Student: The target is ParE, the toxin of a parDE toxin-antitoxin system from Verrucomicrobiales: MAFEVITHPEVLEELDEAMTYLQGRSLWSAERLLGEYDSHIAKITASPSGYHFVYREYRRINLKRFSYHVIYRVRDTSIYVIALAHDKRHPDYWKHHIQDEEQG

The starting binder is a nanobody, numbered sequentially along its chain: QVQLQESGGGLVQPGGSLTLSCAASGYTFSDYIMGWFRQAPGKENEGVAAILVRLGYTTYADSVKGRFTISRDNAKDTVYLRMNSLKPEDTAIYYCASSRWFSLSVSEYKYWGQGTQVTVSS

How does it sit?

Tutor: Every structure and binding effect here is a computer prediction, not a measurement. The binder's CDR3 lies against the target's strands, around Ile6, Thr7 and Tyr80. Its CDR2 meets a helix bearing Leu12, Glu13 and Asp16, while CDR1 touches Pro9. This design is our first parent sequence, and each mutant is compared with the best so far.

Student: The binder's Phe102 rests against the target's Thr7 and Leu12, with a backbone hydrogen bond to Thr7. With methionine in place of Phe102, is it a poorer binder?

Tutor: Yes, it is predicted to be poorer. Methionine keeps the same partners and the hydrogen bond, so the contacts don't explain the loss. Perhaps a rigid ring fills the space better than a flexible chain.

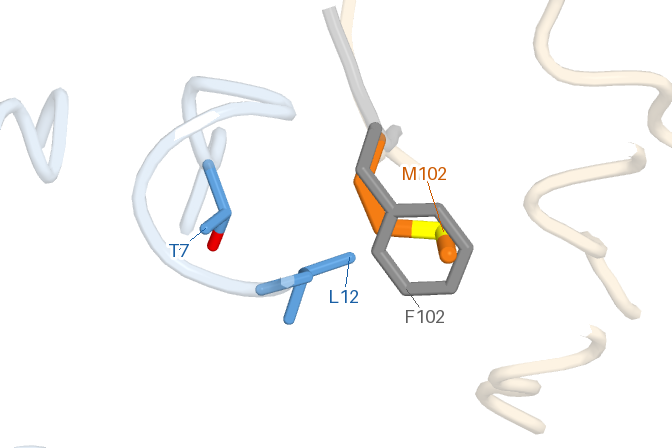
Methionine in place of Phe102 near the target's Thr7 and Leu12, with the old side chain gray, the new one orange and target residues blue. Here and below, any dashes link polar atoms that lie close in one sampled model; the text follows the consensus of the predictions, so the two can differ.

Student: The binder's Trp101 touches the target's Ile6, Thr7, His8, Tyr80, Ile82 and Glu101, hydrogen bonding to the last. Could leucine in place of Trp101 give a tighter hold?

Tutor: No, the predicted hold stays similar. Leucine loses Thr7, Ile82 and the hydrogen bond, while the binder's Arg100 picks up the target's Gly104. The remaining packing may suffice in this setting. The parent sequence stays.

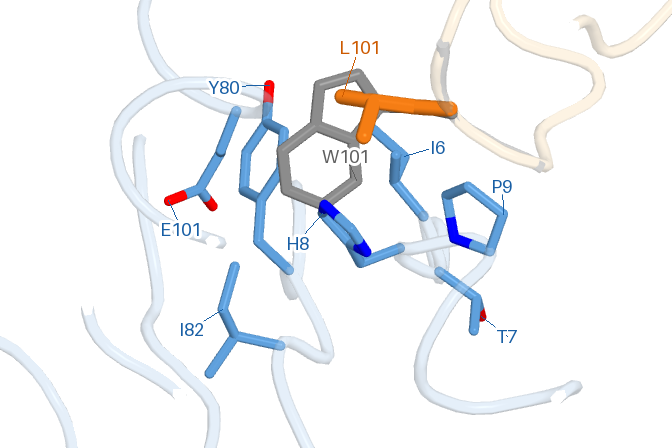
Leucine in place of Trp101, with the target's Ile6, His8, Tyr80 and Glu101.

Student: The binder's Arg100 and Ser105 only graze the target's Pro9 and Glu4, respectively. With lysine in place of Arg100 and proline in place of Ser105, would it lose grip?

Tutor: Yes, its modelled grip would loosen. Lysine still skims Pro9, and proline settles against Glu4 and Ile6. Proline may constrain the loop unfavorably, but either edit could be responsible.

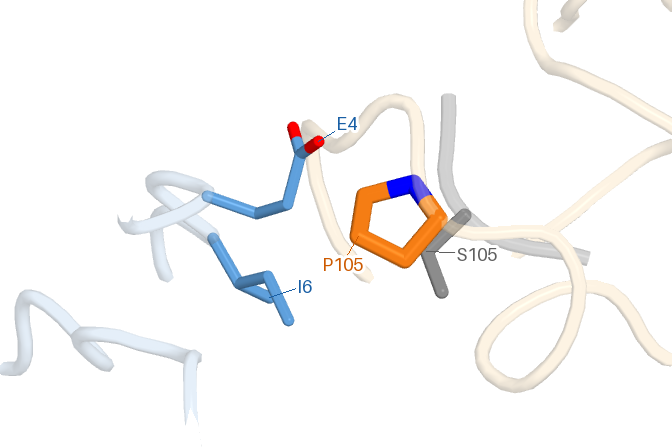
Proline in place of Ser105, with the target's Glu4 and Ile6.

Student: The binder's Leu55 lies against the target's Glu13 and Asp16, and Phe102 against Thr7 and Leu12. How would it fare with isoleucine in place of Leu55 and leucine in place of Phe102?

Tutor: Likely worse than the parent sequence. No reliable binding arrangement emerges, so contacts offer no explanation. Both edits preserve hydrophobic character, which suggests that shape matters too.

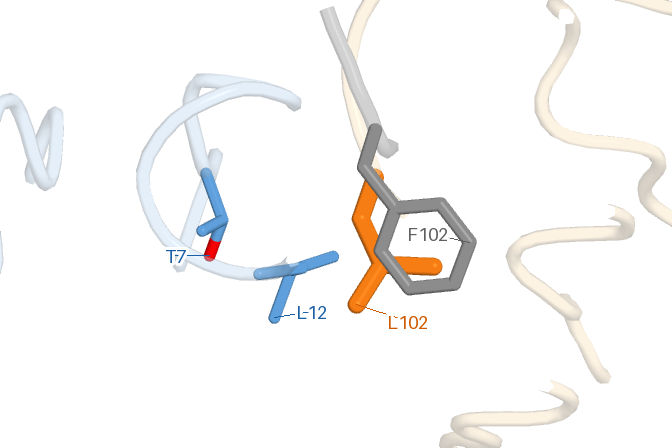
Leucine in place of Phe102, with the target's Thr7 and Leu12.

Student: The binder's Ser105 brushes the target's Glu4, while Glu108 touches Ile6 and Tyr80, hydrogen bonding to the tyrosine. Would leucine in place of Ser105 and methionine in place of Glu108 be preferred?

Tutor: No, the parent sequence is predicted to bind far better. The mutant's placement is uncertain. Methionine cannot reproduce glutamate's hydrogen bond, but that need not be the cause.

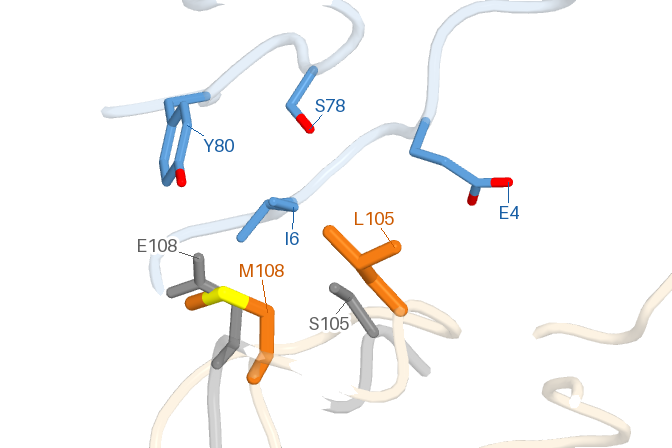
Leucine in place of Ser105 and methionine in place of Glu108, with the target's Glu4, Ile6 and Tyr80.

Student: Leu55 meets the target's acidic Glu13 and Asp16, and Ser105 is near Glu4. Is a mutant with arginine in place of Leu55 and leucine in place of Ser105 a poorer binder?

Tutor: Yes, poorer in the prediction, although arginine forms salt bridges with both helix acids and leucine reaches Ile6. Exposed salt bridges may barely repay the cost of shedding water, or the leucine may be at fault.

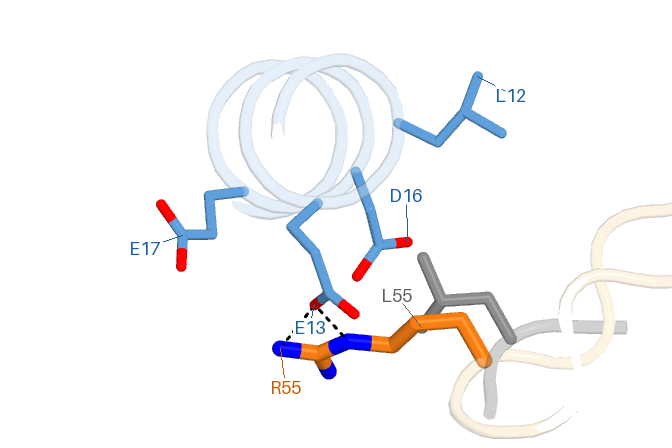
Arginine in place of Leu55, with the target's Glu13 and Asp16.

Student: The binder's Ile33, in CDR1, sits against the target's Pro9. Could methionine in place of Ile33 tighten the hold?

Tutor: No, a looser hold is predicted, with no dependable pose to inspect. The compact, branched isoleucine may suit Pro9 or support the binder's neighboring loops.

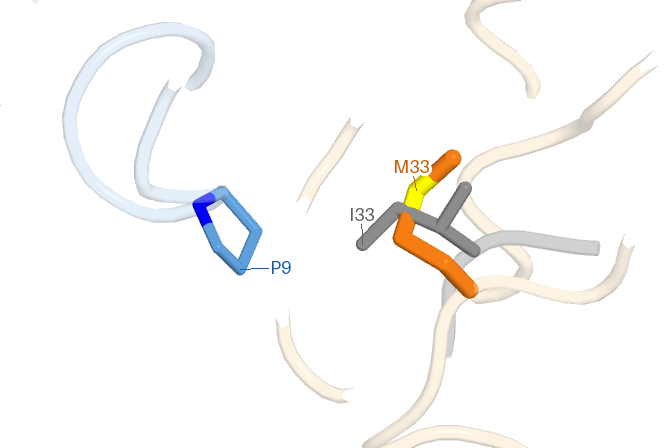
Methionine in place of Ile33, with the target's Pro9.

Student: The binder's Tyr57 leans on the target's Leu12 and hydrogen bonds to Asp16. With phenylalanine in place of Tyr57, would it lose grip?

Tutor: No, its predicted grip would tighten. The hydrogen bond goes, but the ring now lies against Leu12, Leu15 and Asp16. Without the hydroxyl, it probably settles better onto the helix's leucines. This mutant becomes the parent sequence.

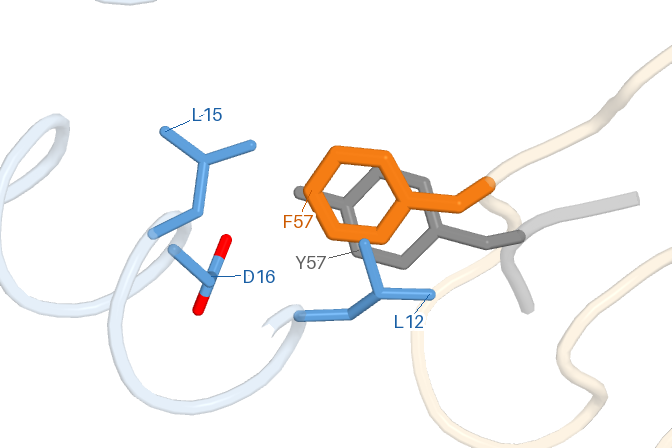
Phenylalanine in place of Tyr57, with the target's Leu12, Leu15 and Asp16.

Student: Trp101 still spans the target's Ile6, Thr7, His8, Tyr80, Ile82 and Glu101. How would the binder fare with tyrosine in place of Trp101?

Tutor: Likely worse. Tyrosine keeps only Ile6, His8 and Glu101. Since the smaller leucine was tolerated earlier, size alone is no explanation. Losing Tyr80, which leucine retained, may matter.

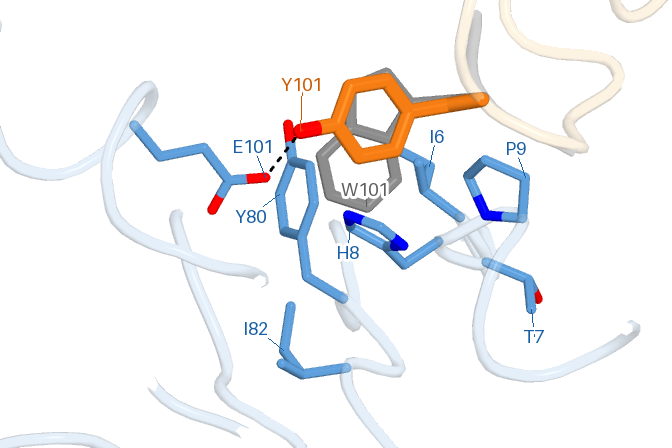
Tyrosine in place of Trp101, with the target's Ile6, His8, Tyr80 and Glu101.

Student: Phe57 covers the target's Leu12, Leu15 and Asp16, and Trp101 the patch around Ile6 and Tyr80. Would methionine in place of Phe57 and leucine in place of Trp101 be preferred?

Tutor: No, the parent sequence is expected to bind far better, and the mutant finds no convincing position. Removing aromatic rings from both loops may be too much, even though this leucine was once harmless alone.

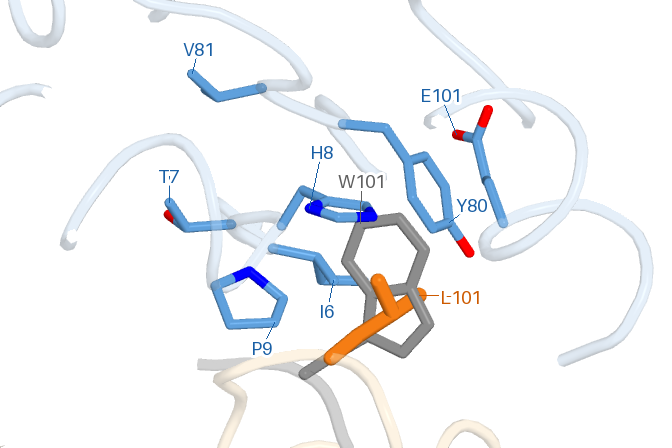
Leucine in place of Trp101, with the target's Ile6, His8 and Tyr80.

Student: The binder's Leu52 touches the target's Leu12, and Arg100 skims Pro9. With phenylalanine in place of Leu52 and serine in place of Arg100, is it a poorer binder?

Tutor: No, it is a better binder by prediction. Phenylalanine reaches Pro9, Leu12 and Glu13, while serine stays at the fringe of Pro9. Broader coverage of the helix is a plausible reason, though removing the bulky, charged arginine could also help. Both edits join the parent sequence.

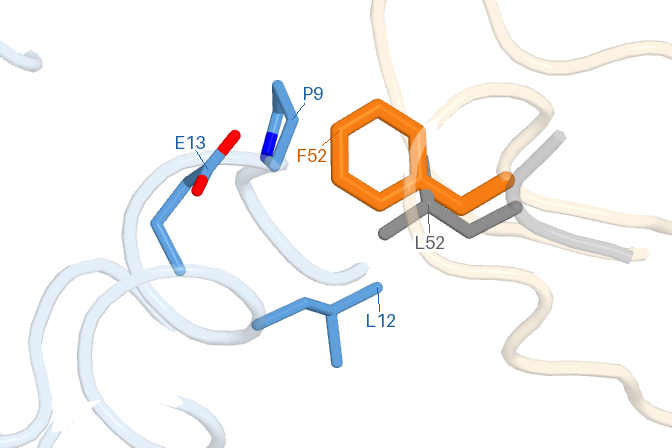
Phenylalanine in place of Leu52, with the target's Pro9, Leu12 and Glu13.

Student: Phe102 contacts the target's Thr7 and Leu12, and the binder's Ser103 touches Ile6. Could asparagine in place of Phe102 and phenylalanine in place of Ser103 give a tighter hold?

Tutor: No, the computed hold is far looser, with no trustworthy pose. Polar asparagine may suit Leu12 poorly, and a ring at 103 may crowd the strand, but the effects cannot be separated.

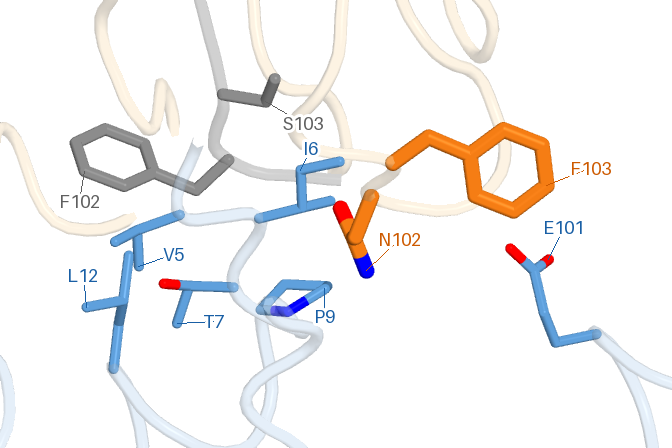
Asparagine in place of Phe102 and phenylalanine in place of Ser103, laid onto the earlier design's pose, with the target's Ile6, Thr7 and Leu12.

Student: Phe57 rests on the target's Leu12, Leu15 and Asp16, while Ser100 hardly reaches Pro9. With arginine in place of Phe57 and tyrosine in place of Ser100, would the binder lose grip?

Tutor: Yes, its grip is expected to loosen. Arginine only brushes Leu12, Leu15, Leu34 and Asp38. Tyrosine gains His8 and Pro9, and the binder's Leu55 gains Leu12, but these may not offset putting a charge beside the leucines.

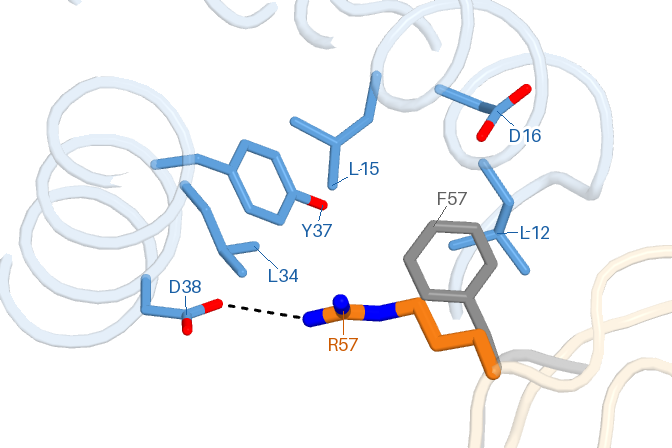
Arginine in place of Phe57, with the target's Leu12, Leu15, Leu34 and Asp38.

Student: The binder's Arg54 forms a salt bridge with the target's Glu13, and Phe57 covers Leu12, Leu15 and Asp16. How would lysine in place of Arg54 and isoleucine in place of Phe57 fare?

Tutor: Likely worse than the parent sequence. Lysine preserves the salt bridge, whereas isoleucine touches only Leu12. Reduced helix coverage looks the likelier cause, though lysine may contribute.

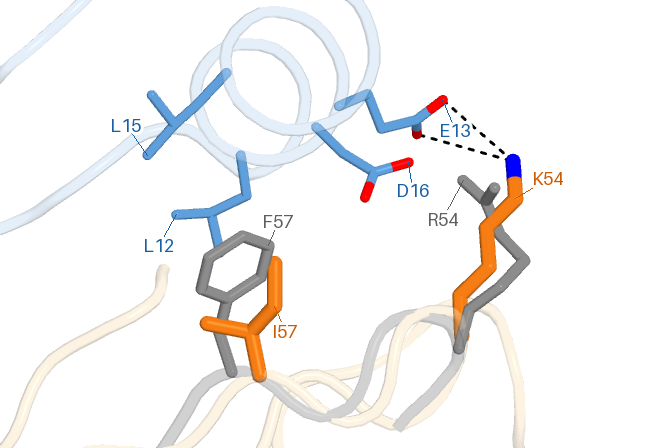
Lysine in place of Arg54 and isoleucine in place of Phe57, with the target's Leu12, Glu13, Leu15 and Asp16.

Student: Would glycine in place of Phe57, alone at that same patch of the target's helix, be preferred?

Tutor: No, the parent sequence binds far better in the prediction. Glycine makes no lasting contact with the target. As a lone edit, it suggests that the ring's packing matters greatly, although added backbone flexibility could also hurt.

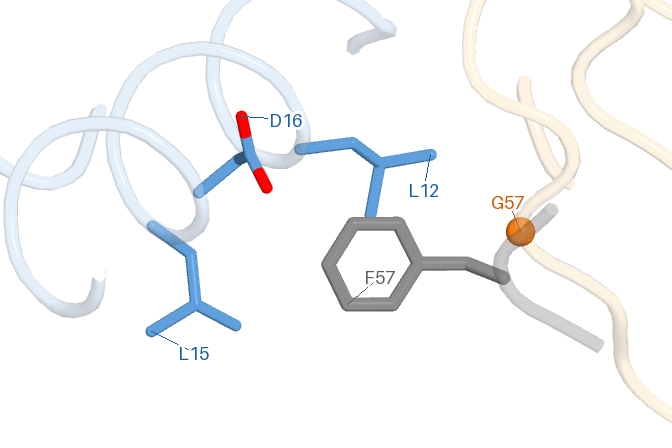
Glycine in place of Phe57, with the target's Leu12, Leu15 and Asp16.

Student: Leu55 lies on the target's Glu13 and Asp16, and Trp101 stretches from Ile6 to Tyr80 and Glu101. Is a mutant with phenylalanine in place of Leu55 and leucine in place of Trp101 a poorer binder?

Tutor: Yes, it is predicted to be far poorer. Phenylalanine keeps both acids as neighbors, but leucine now holds only Ile6. The thinner CDR3 packing may be responsible, or the ring at 55 may shift the fit.

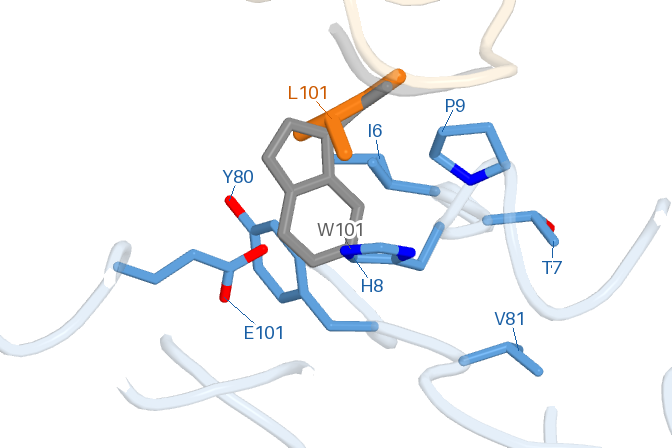
Leucine in place of Trp101, with the target's Ile6, His8, Tyr80 and Glu101.

Student: Leu55 touches the target's Glu13 and Asp16, and Phe57 its Leu12, Leu15 and Asp16. Could phenylalanine in place of Leu55 and tryptophan in place of Phe57 tighten the hold?

Tutor: No, the modelled hold is far looser. Tryptophan extends to Met19 and Leu34, while the new phenylalanine touches only Glu13. Wider reach is no guarantee of fit. Both mutants with phenylalanine at 55 fare badly, making it a suspect, though it never appears alone.

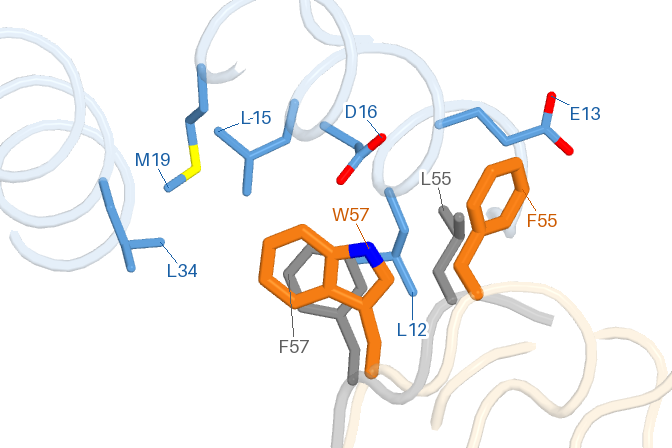
Phenylalanine in place of Leu55 and tryptophan in place of Phe57, with the target's Leu12, Glu13, Leu15, Asp16, Met19 and Leu34.

Student: Glu108 touches the target's Ile6 and hydrogen bonds to Tyr80. With valine in place of Glu108, would the binder lose grip?

Tutor: No, its predicted grip stays about the same. Valine keeps Ile6 but loses the hydrogen bond. Meanwhile the binder's Leu55 gains Leu12, and its Ser103 hydrogen bonds to the target's Val5 backbone. The Tyr80 bond seems dispensable or compensated. The parent sequence keeps glutamate.

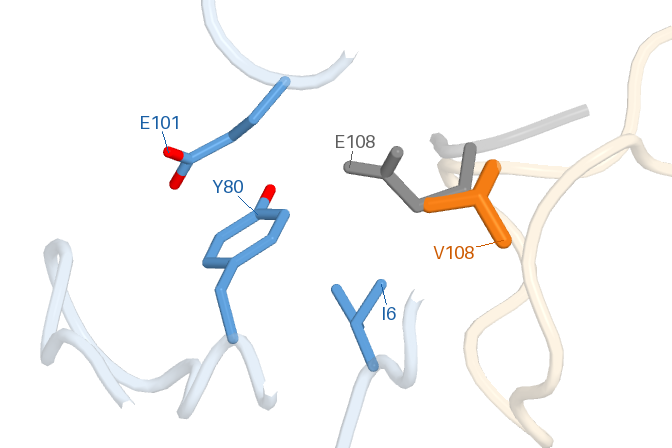
Valine in place of Glu108, with the target's Ile6 and Tyr80.

Student: Phe102 meets the target's Thr7 and Leu12 and makes its backbone bond to Thr7. How would serine in place of Phe102 fare?

Tutor: Likely far worse. The backbone bond survives, but the packing against both residues disappears. With the methionine result, this suggests that the side chain needs both bulk and a suitable shape.

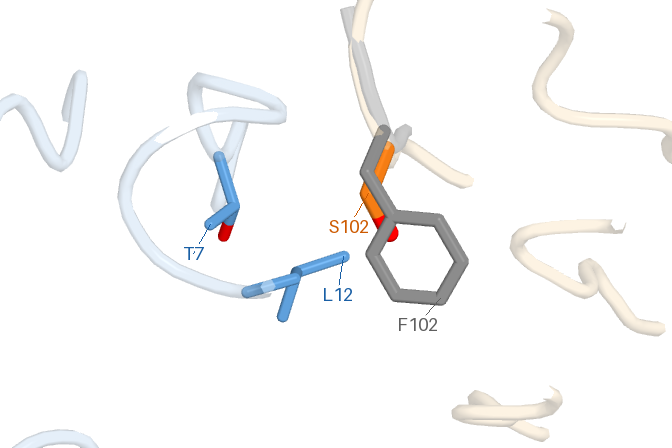
Serine in place of Phe102, with the target's Thr7 and Leu12.

Student: Which design comes out best overall?

Tutor: The one with phenylalanine in place of both Leu52 and Tyr57, and serine in place of Arg100. It is predicted to bind far better than the starting design, with a confidently modelled interface: QVQLQESGGGLVQPGGSLTLSCAASGYTFSDYIMGWFRQAPGKENEGVAAIFVRLGFTTYADSVKGRFTISRDNAKDTVYLRMNSLKPEDTAIYYCASSSWFSLSVSEYKYWGQGTQVTVSS

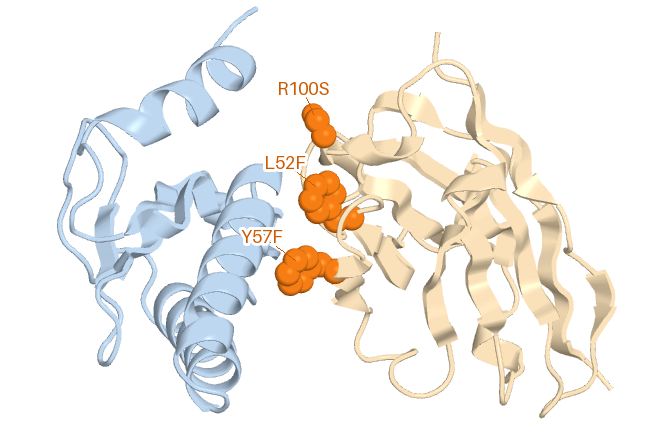
The whole final complex, with the target pale blue, the binder pale orange and side chains that differ from the start as orange spheres.

Student: So what does this target want from a binder?

Tutor: The predictions favor phenylalanines gathered around the target's Leu12. The binder's Phe57 extends toward Leu15, Phe102 also meets Thr7 and pairs with its backbone, and Phe52 reaches Pro9, though its benefit is seen only together with Ser100. Trp101 is the safest choice for the patch around Ile6 and Tyr80.

Around that core, they favor keeping the binder's Ile33 and Leu55, Arg54 opposite the target's Glu13, and small serines at 103 and 105, the latter now hydrogen bonding to the target's Glu4. Apart from Ile33, that advice rests on paired edits. Position 108 accepts glutamate or valine.

They disfavor small or polar side chains at 57 and 102, methionine at 33 or 102, tyrosine at 101 and probably a ring at 55. Here, well-fitted nonpolar packing appears to count for more than extra salt bridges or sheer reach.